# Side-chain substitutions in a minibinder against a stress-response A/B barrel protein

Target, a stress-response A/B barrel domain-containing protein: MESKLTSAGRKEPAAIIHIVRFKLKPGADPTKVQEAIAQLHKMGREIDSVRSYCVGQDVGGDYNMSASFSFDDMAGYAEYLHSPIHRKVDEIGLPLLDDMISFDITSDDDPEIADQISEMHRARYAGDEELVKLVGSLKSYTGSGFER

Starting minibinder, 94 residues: MSREERREENERRGEFYLDILSSRAERRVSPEKAAEYRRVAEEAIEEAIELAGDRAGEIFAEIVAELLDALAGDEESLDELLERLRRKVRRRAQ

Co-folded model of the target and the binder:
Amino acid sequence: MESKLTSAGRKEPAAIIHIVRFKLKPGADPTKVQEAIAQLHKMGREIDSVRSYCVGQDVGGDYNMSASFSFDDMAGYAEYLHSPIHRKVDEIGLPLLDDMISFDITSDDDPEIADQISEMHRARYAGDEELVKLVGSLKSYTGSGFER
Amino acid sequence: MSREERREENERRGEFYLDILSSRAERRVSPEKAAEYRRVAEEAIEEAIELAGDRAGEIFAEIVAELLDALAGDEESLDELLERLRRKVRRRAQ
Repeated sequence: MESKLTSAGRKEPAAIIHIVRFKLKPGADPTKVQEAIAQLHKMGREIDSVRSYCVGQDVGGDYNMSASFSFDDMAGYAEYLHSPIHRKVDEIGLPLLDDMISFDITSDDDPEIADQISEMHRARYAGDEELVKLVGSLKSYTGSGFER
Repeated sequence: MSREERREENERRGEFYLDILSSRAERRVSPEKAAEYRRVAEEAIEEAIELAGDRAGEIFAEIVAELLDALAGDEESLDELLERLRRKVRRRAQ
């Protein structure tokens, strides 16, 4: 299903964009880095609720790579977040990193949307001790699951 | 990263781990028990913030994992658990 234009021909904005910036460890195995990049692309191509995505070089800061994934609503975001493909990316990718930042942009007017996003991320970690350990291996981390 | 910036980051990250612990504990035990586990975690995490620098995340994850395991059992008093966690923090921060 390709995207459709509105009746006025204007592009429709994504309701939620999830963004992640990655800083690799010095000496990260290039083969494993390429595997992680392939899985990021697989997430964008194969998870039905991903409206659009970008994976590539990070420009403007102290990160090497970044990715963005967009969704129409929280249900689509949850499908992405809980996908086995996403879990595979965490398993392969997190050990390669010194630093990671994730954050979200949303145009949804629901006054609860920010809390819903952060609670969803925290619940995912609360149910998965191995993921908590993987995230703990980062030297620096700020993410969508942080309160505020 | 300056010392002040690292400490501030470690404080925010510690709070994130405390929130993860509370999320699971509140589904498993009474609010009073969950609050007790959170206080134990807070004390261990505060010590890790002071000692561990850029290794704090590993130590936070270990603290939370130990407390999540402790929620499944009750073999230790909370004082014993806290002292064991503090010894782990000091050992790991070297």

Binder helices 1 and 3 meet a site that combines nonpolar side chains (target Y125, A126, V132, Y141 and F146) with accessible backbone around target V135 to Y141. Target R122, E129 and K139 add charge.

All structures and binding outcomes here are in silico predictions, not measurements. Each design is compared with its parent sequence, the best so far, and substitutions carry forward only where stated. Residues belong to the binder unless labelled as the target's.

## R12W, R13M, Y17S and A65R

With these substitutions, predicted binding deteriorates sharply. In the parent's helix 1, R12 contacts target F146, while R13 and Y17 hydrogen-bond to target backbone. Methionine cannot replace arginine's donors and serine is much shorter than tyrosine, which may explain why no reliable complex emerges.

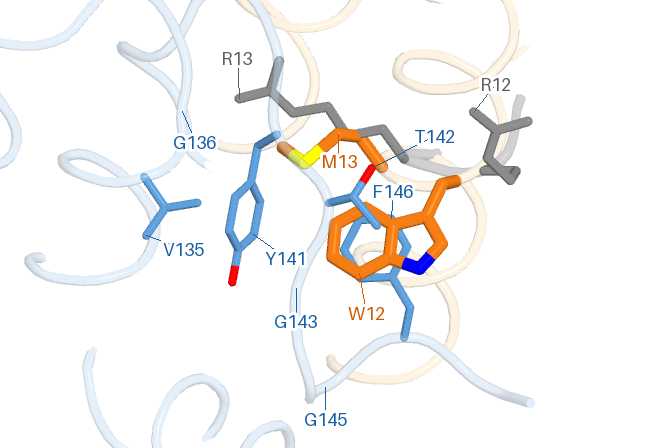
R13M and R12W overlaid on the parent pose near target V135, Y141 and F146, with old side chains gray, new ones orange and target residues blue. Throughout, dashed lines are the polar contacts of just the one model drawn; only those that persist from model to model count as bonds in the text.

## Y17W and A61I

Predicted affinity for this variant drops steeply, and its placement is uncertain. Y17 and helix 3 residue A61 both touch target V132 in the parent, so enlarging both may crowd this particular arrangement.

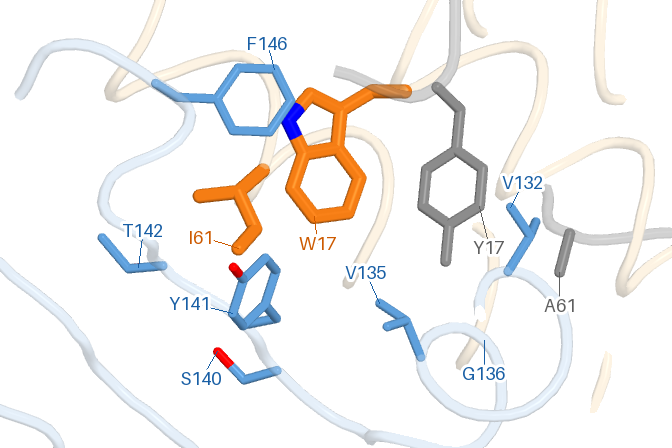
Y17W and A61I with target V132, V135 and G136.

## R13Y and Y17S

Computed affinity following R13Y and Y17S turns out far lower, with no dependable binding mode. A plausible cause is loss of the parent's hydrogen bonds from R13 to the backbone of target V135, L138 and K139, and from Y17 to that of target G136.

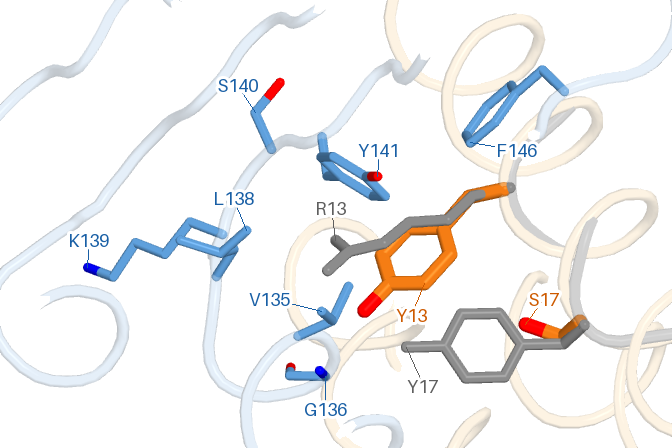
R13Y and Y17S overlaid on the parent pose near target V135, G136, L138 and K139.

## Y17W, E58Q and L68M

Here modelled binding deteriorates greatly. W17 trades its hydrogen bond for nonpolar contact with target Y125 and V135. On helix 3, Q58 bonds to target L138 backbone and M68 reaches target V132. However, the binder shifts, and R6 and E9 lose their bonds to target K139 and S140, possibly outweighing those gains.

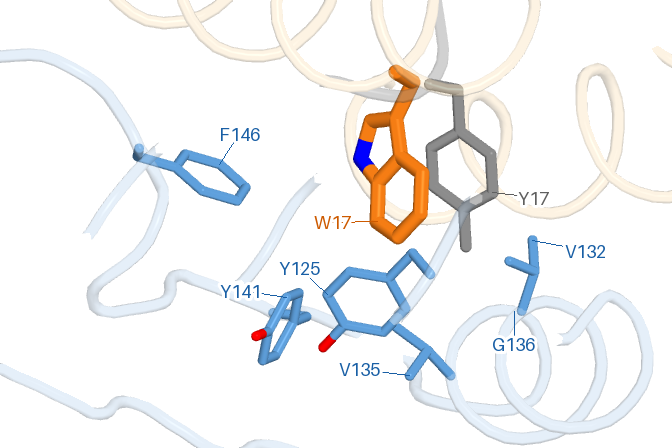
Y17W with target Y125, V132 and V135.

## R13M, F16V and E58L

Predicted affinity for this variant goes far down, and its position is unresolved. The parent's F16, on helix 1, nestles among target R122, Y125, Y141, G145 and F146. Valine probably underfills that space, although removing the polar side chains at 13 and 58 may also matter.

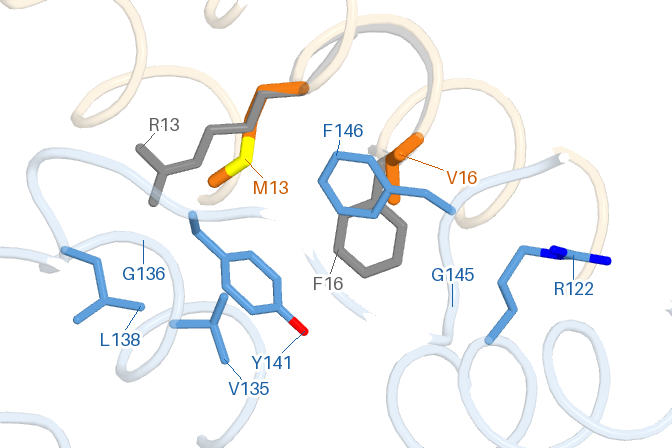
R13M and F16V overlaid on the parent pose near target R122, Y141 and F146.

## S2R, E9R, I20V and I49V

Expected affinity following these substitutions is much lower, with no reliable placement. S2 and I49 lack steady target contacts in the parent. Likelier causes lie in helix 1, where E9 hydrogen-bonds to target S140 and Y141, and I20 covers target Y125 and A126.

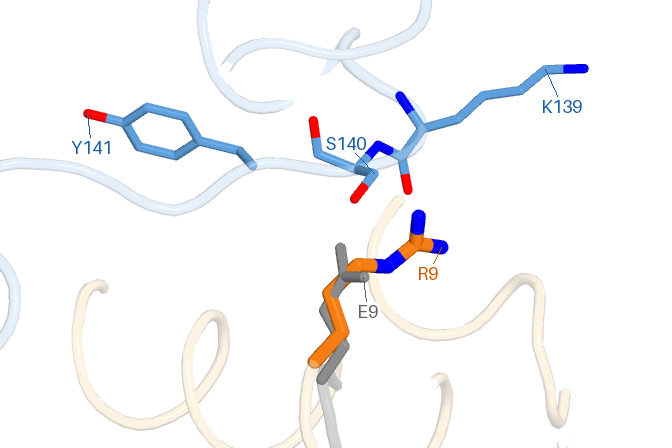
E9R overlaid on the parent pose near target K139, S140 and Y141.

## D19M, D54I and A61L

With this set, predicted binding deteriorates severely and the complex is poorly defined. Isoleucine cannot keep the salt bridge from loop residue D54 to target K139. The other substitutions alter residues lying against target R122 and V132, so the cause cannot be isolated.

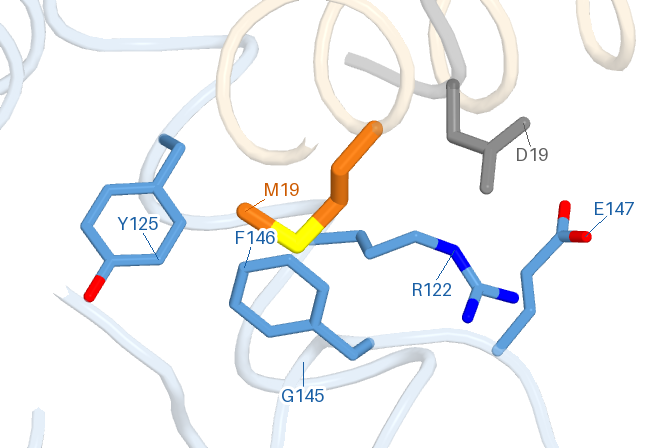
D19M with target R122 and E147.

## S23D, E58Q and L68M

Predicted affinity for this variant goes up. D23 in helix 1 meets target A126 more fully than serine does, and Q58 keeps the main-chain bond to target G136. Flexible M68 extends leucine's contact with target E129 to target A126 and V132, suggesting better surface coverage. All three enter the parent sequence.

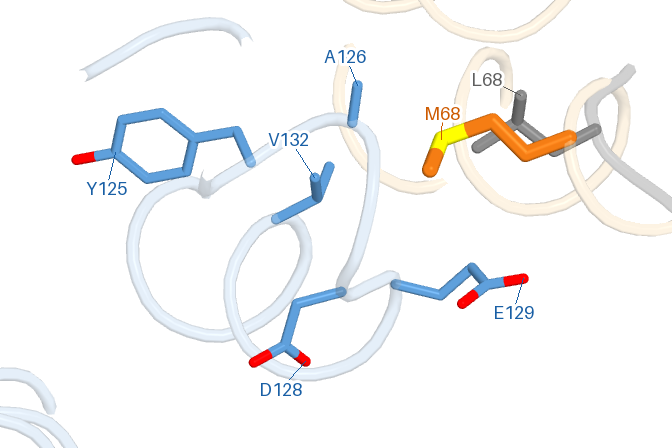
L68M with target A126, E129 and V132.

## D19F and Q58N

Modelled affinity following D19F and Q58N turns out far lower, without a trustworthy pose. D19 lies against target R122 and near target E147. Phenylalanine removes a possible repulsion but may fit poorly beside the arginine. The parent's bond at 58 uses main-chain atoms, so it offers no clear explanation.

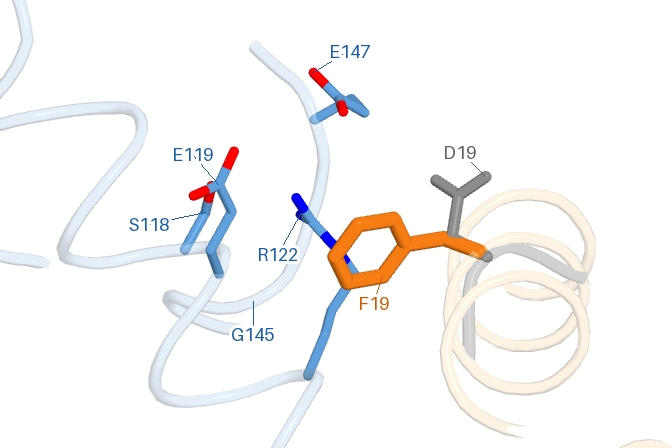
D19F overlaid on the parent pose near target R122 and E147.

## R6V and R12D

With this helix 1 pair, computed binding deteriorates sharply. V6 loses the hydrogen bond to target K139 backbone, and the short D12 only grazes target F146. Bonds from E9 and Y17 to target backbone also disappear, suggesting a loosening along the helix.

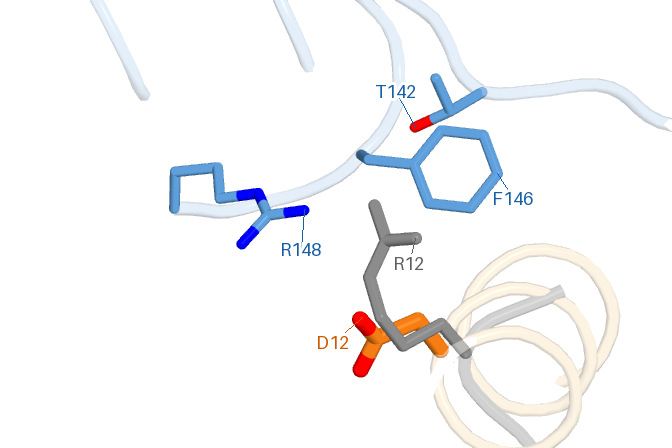
R12D with target T142, F146 and R148.

## E9Y, R13M and F16Q

Predicted affinity for this variant falls steeply, and no clear binding mode remains. Polar glutamine probably suits the aromatic target patch around F16 poorly, while the other substitutions replace side chains that hydrogen-bond to target backbone.

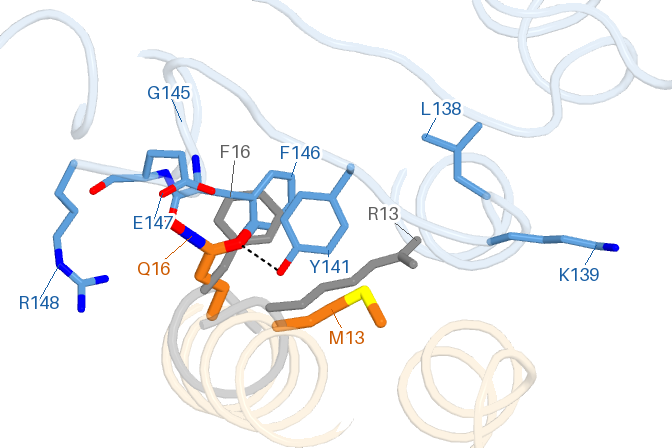
F16Q and R13M with target L138, Y141 and F146.

## R24H and G57N

Expected affinity following R24H and G57N turns out higher. On helix 3, where glycine only brushes target G136, N57 hydrogen-bonds to the backbone of target V135 and L138. H24 keeps the bond to target A126 backbone and rests against that residue, but gives up a salt bridge with target E129.

R13 gains a bond to target Y141, while R6 and E9 lose theirs to target K139 and S140. The new backbone bonds may more than compensate. Both substitutions carry forward.

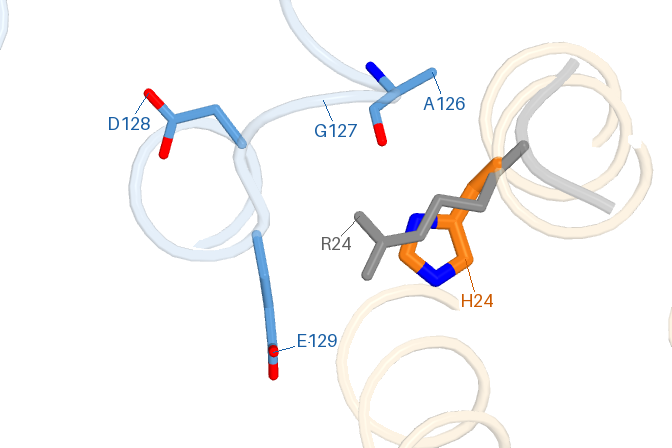
R24H with target A126 and E129.

## A61F and D69K

With this helix 3 pair, predicted binding deteriorates greatly. The binder adopts a different pose, with F61 against target H82 and K69 making no lasting contact, despite the parent's D69 lying near target E129. Phenylalanine may be too bulky for the space beside target V132 and G136.

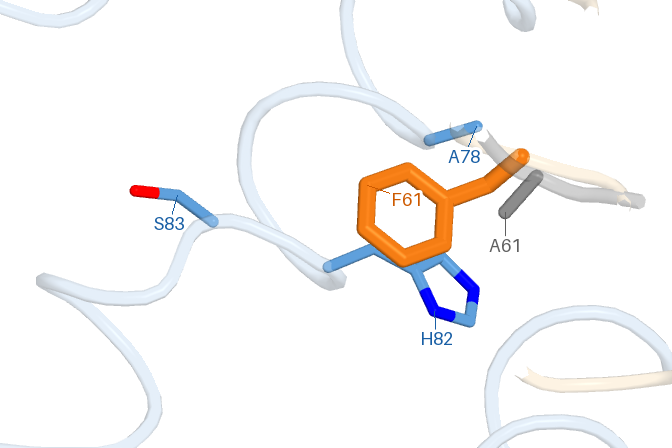
A61F near target A78, H82 and S83, with the parent overlaid on the variant's pose.

## E8R and D69E

Computed affinity for this variant stays about the same. Position 8 makes no steady contact either way. The longer E69 forms a salt bridge with target K133 but approaches target E130, so attraction and repulsion may cancel. Although D54 also pairs with target K139, the parent sequence is retained.

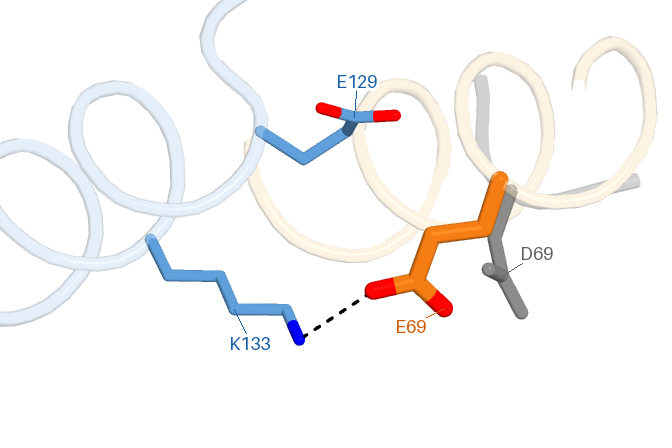
D69E with target E129 and K133.

## F16Y, D23V and N57I

Predicted affinity following these substitutions is far lower, and the placement is unreliable. Isoleucine cannot reproduce the amide hydrogen bonds of N57, and a hydroxyl may fit poorly in the space around F16. Replacing D23 beside target A126 could also contribute.

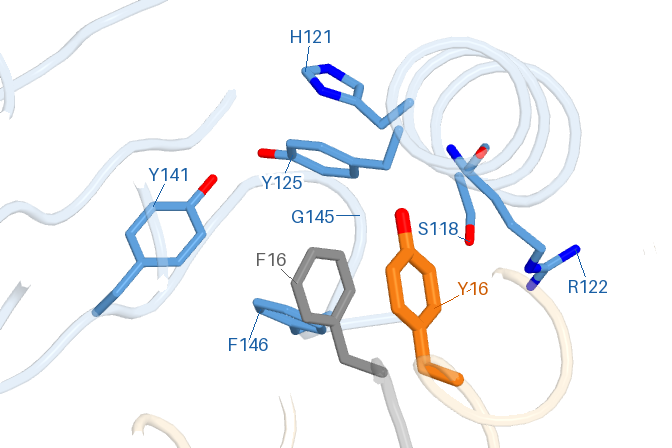
F16Y with target H121, R122, Y125 and F146.

## E9R, Y17W, A61I and Q94R

With these substitutions, modelled binding improves over the parent sequence. Whereas Y17 contacts target V132 and V135, W17 lies against the aromatic target residues Y125, Y141 and F146. I61 covers target V132, V135 and G136, a surface alanine scarcely reaches. Neither new arginine makes steady contact. Nearby, N57 replaces R13 in bonding to target Y141 backbone, F16 exchanges target Y141 for H121, and R12 moves from target F146 to R148.

All four carry forward. Because Y17W with A61I is strongly disfavored in the starting sequence, the pair's effect appears to depend on the accumulated or accompanying substitutions.

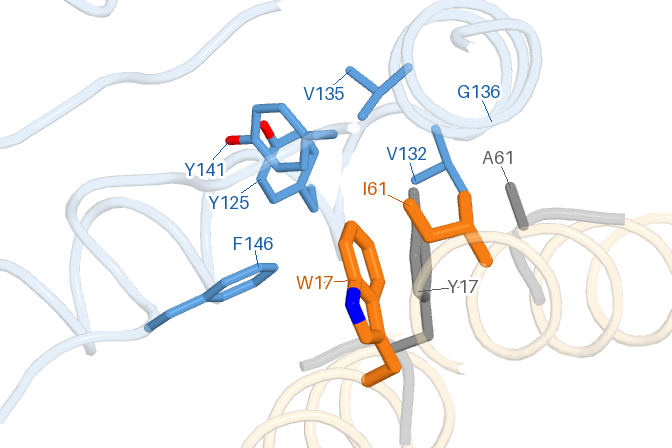
Y17W and A61I with target Y125, V132, V135, Y141 and F146.

## R13M, R27S and Q58V

Predicted affinity for this variant goes down. M13 preserves contact with target F146, but S27 no longer reaches target A126. V58 stays against target K139 and S140 while losing glutamine's hydrogen bonds to the backbone of target V135, L138 and Y141, a plausible source of the decline.

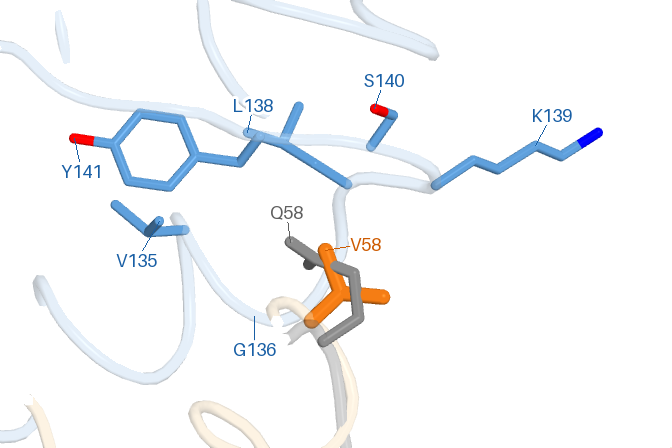
Q58V with target V135, L138, K139, S140 and Y141.

## Final sequence and target preferences

The best design carries E9R, Y17W, S23D, R24H, G57N, E58Q, A61I, L68M and Q94R. Its predicted binding is far better than the starting design's, and its interface is confidently modelled.

Final sequence: MSREERRERNERRGEFWLDILSDHAERRVSPEKAAEYRRVAEEAIEEAIELAGDRANQIFIEIVAELMDALAGDEESLDELLERLRRKVRRRAR

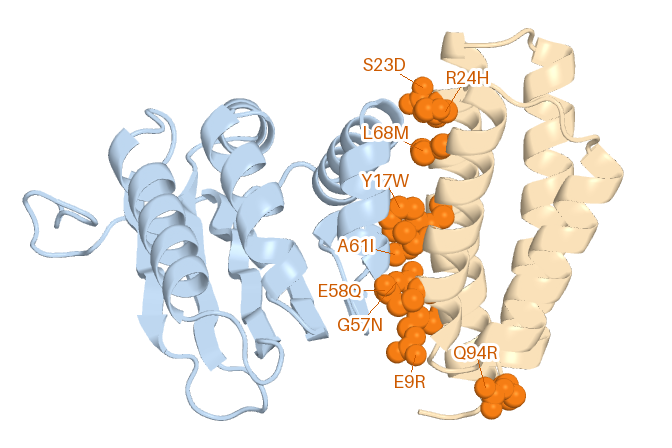
The final complex, with the target pale blue, the binder pale orange and side chains that differ from the start as orange spheres.

On helix 1, the predictions favor aromatic F16 and W17 against target Y125 and F146, with aliphatic I20 alongside. Polar residues border this core: D19 and D23 meet target R122, and H24 bonds to target A126 backbone. On helix 3, they favor amides at 57 and 58 to bond with target backbone, and medium-sized nonpolar I61 and M68 over target V132. An acid at 69 can pair with target K133.

Disfavored designs include those that replace F16, put hydrophobic residues at 19, 57 or 58, or place phenylalanine at 61. Each was tested alongside other substitutions, so these preferences are inferences, and they apply most safely to a binder that combines this nonpolar core with hydrogen bonds to the target's backbone.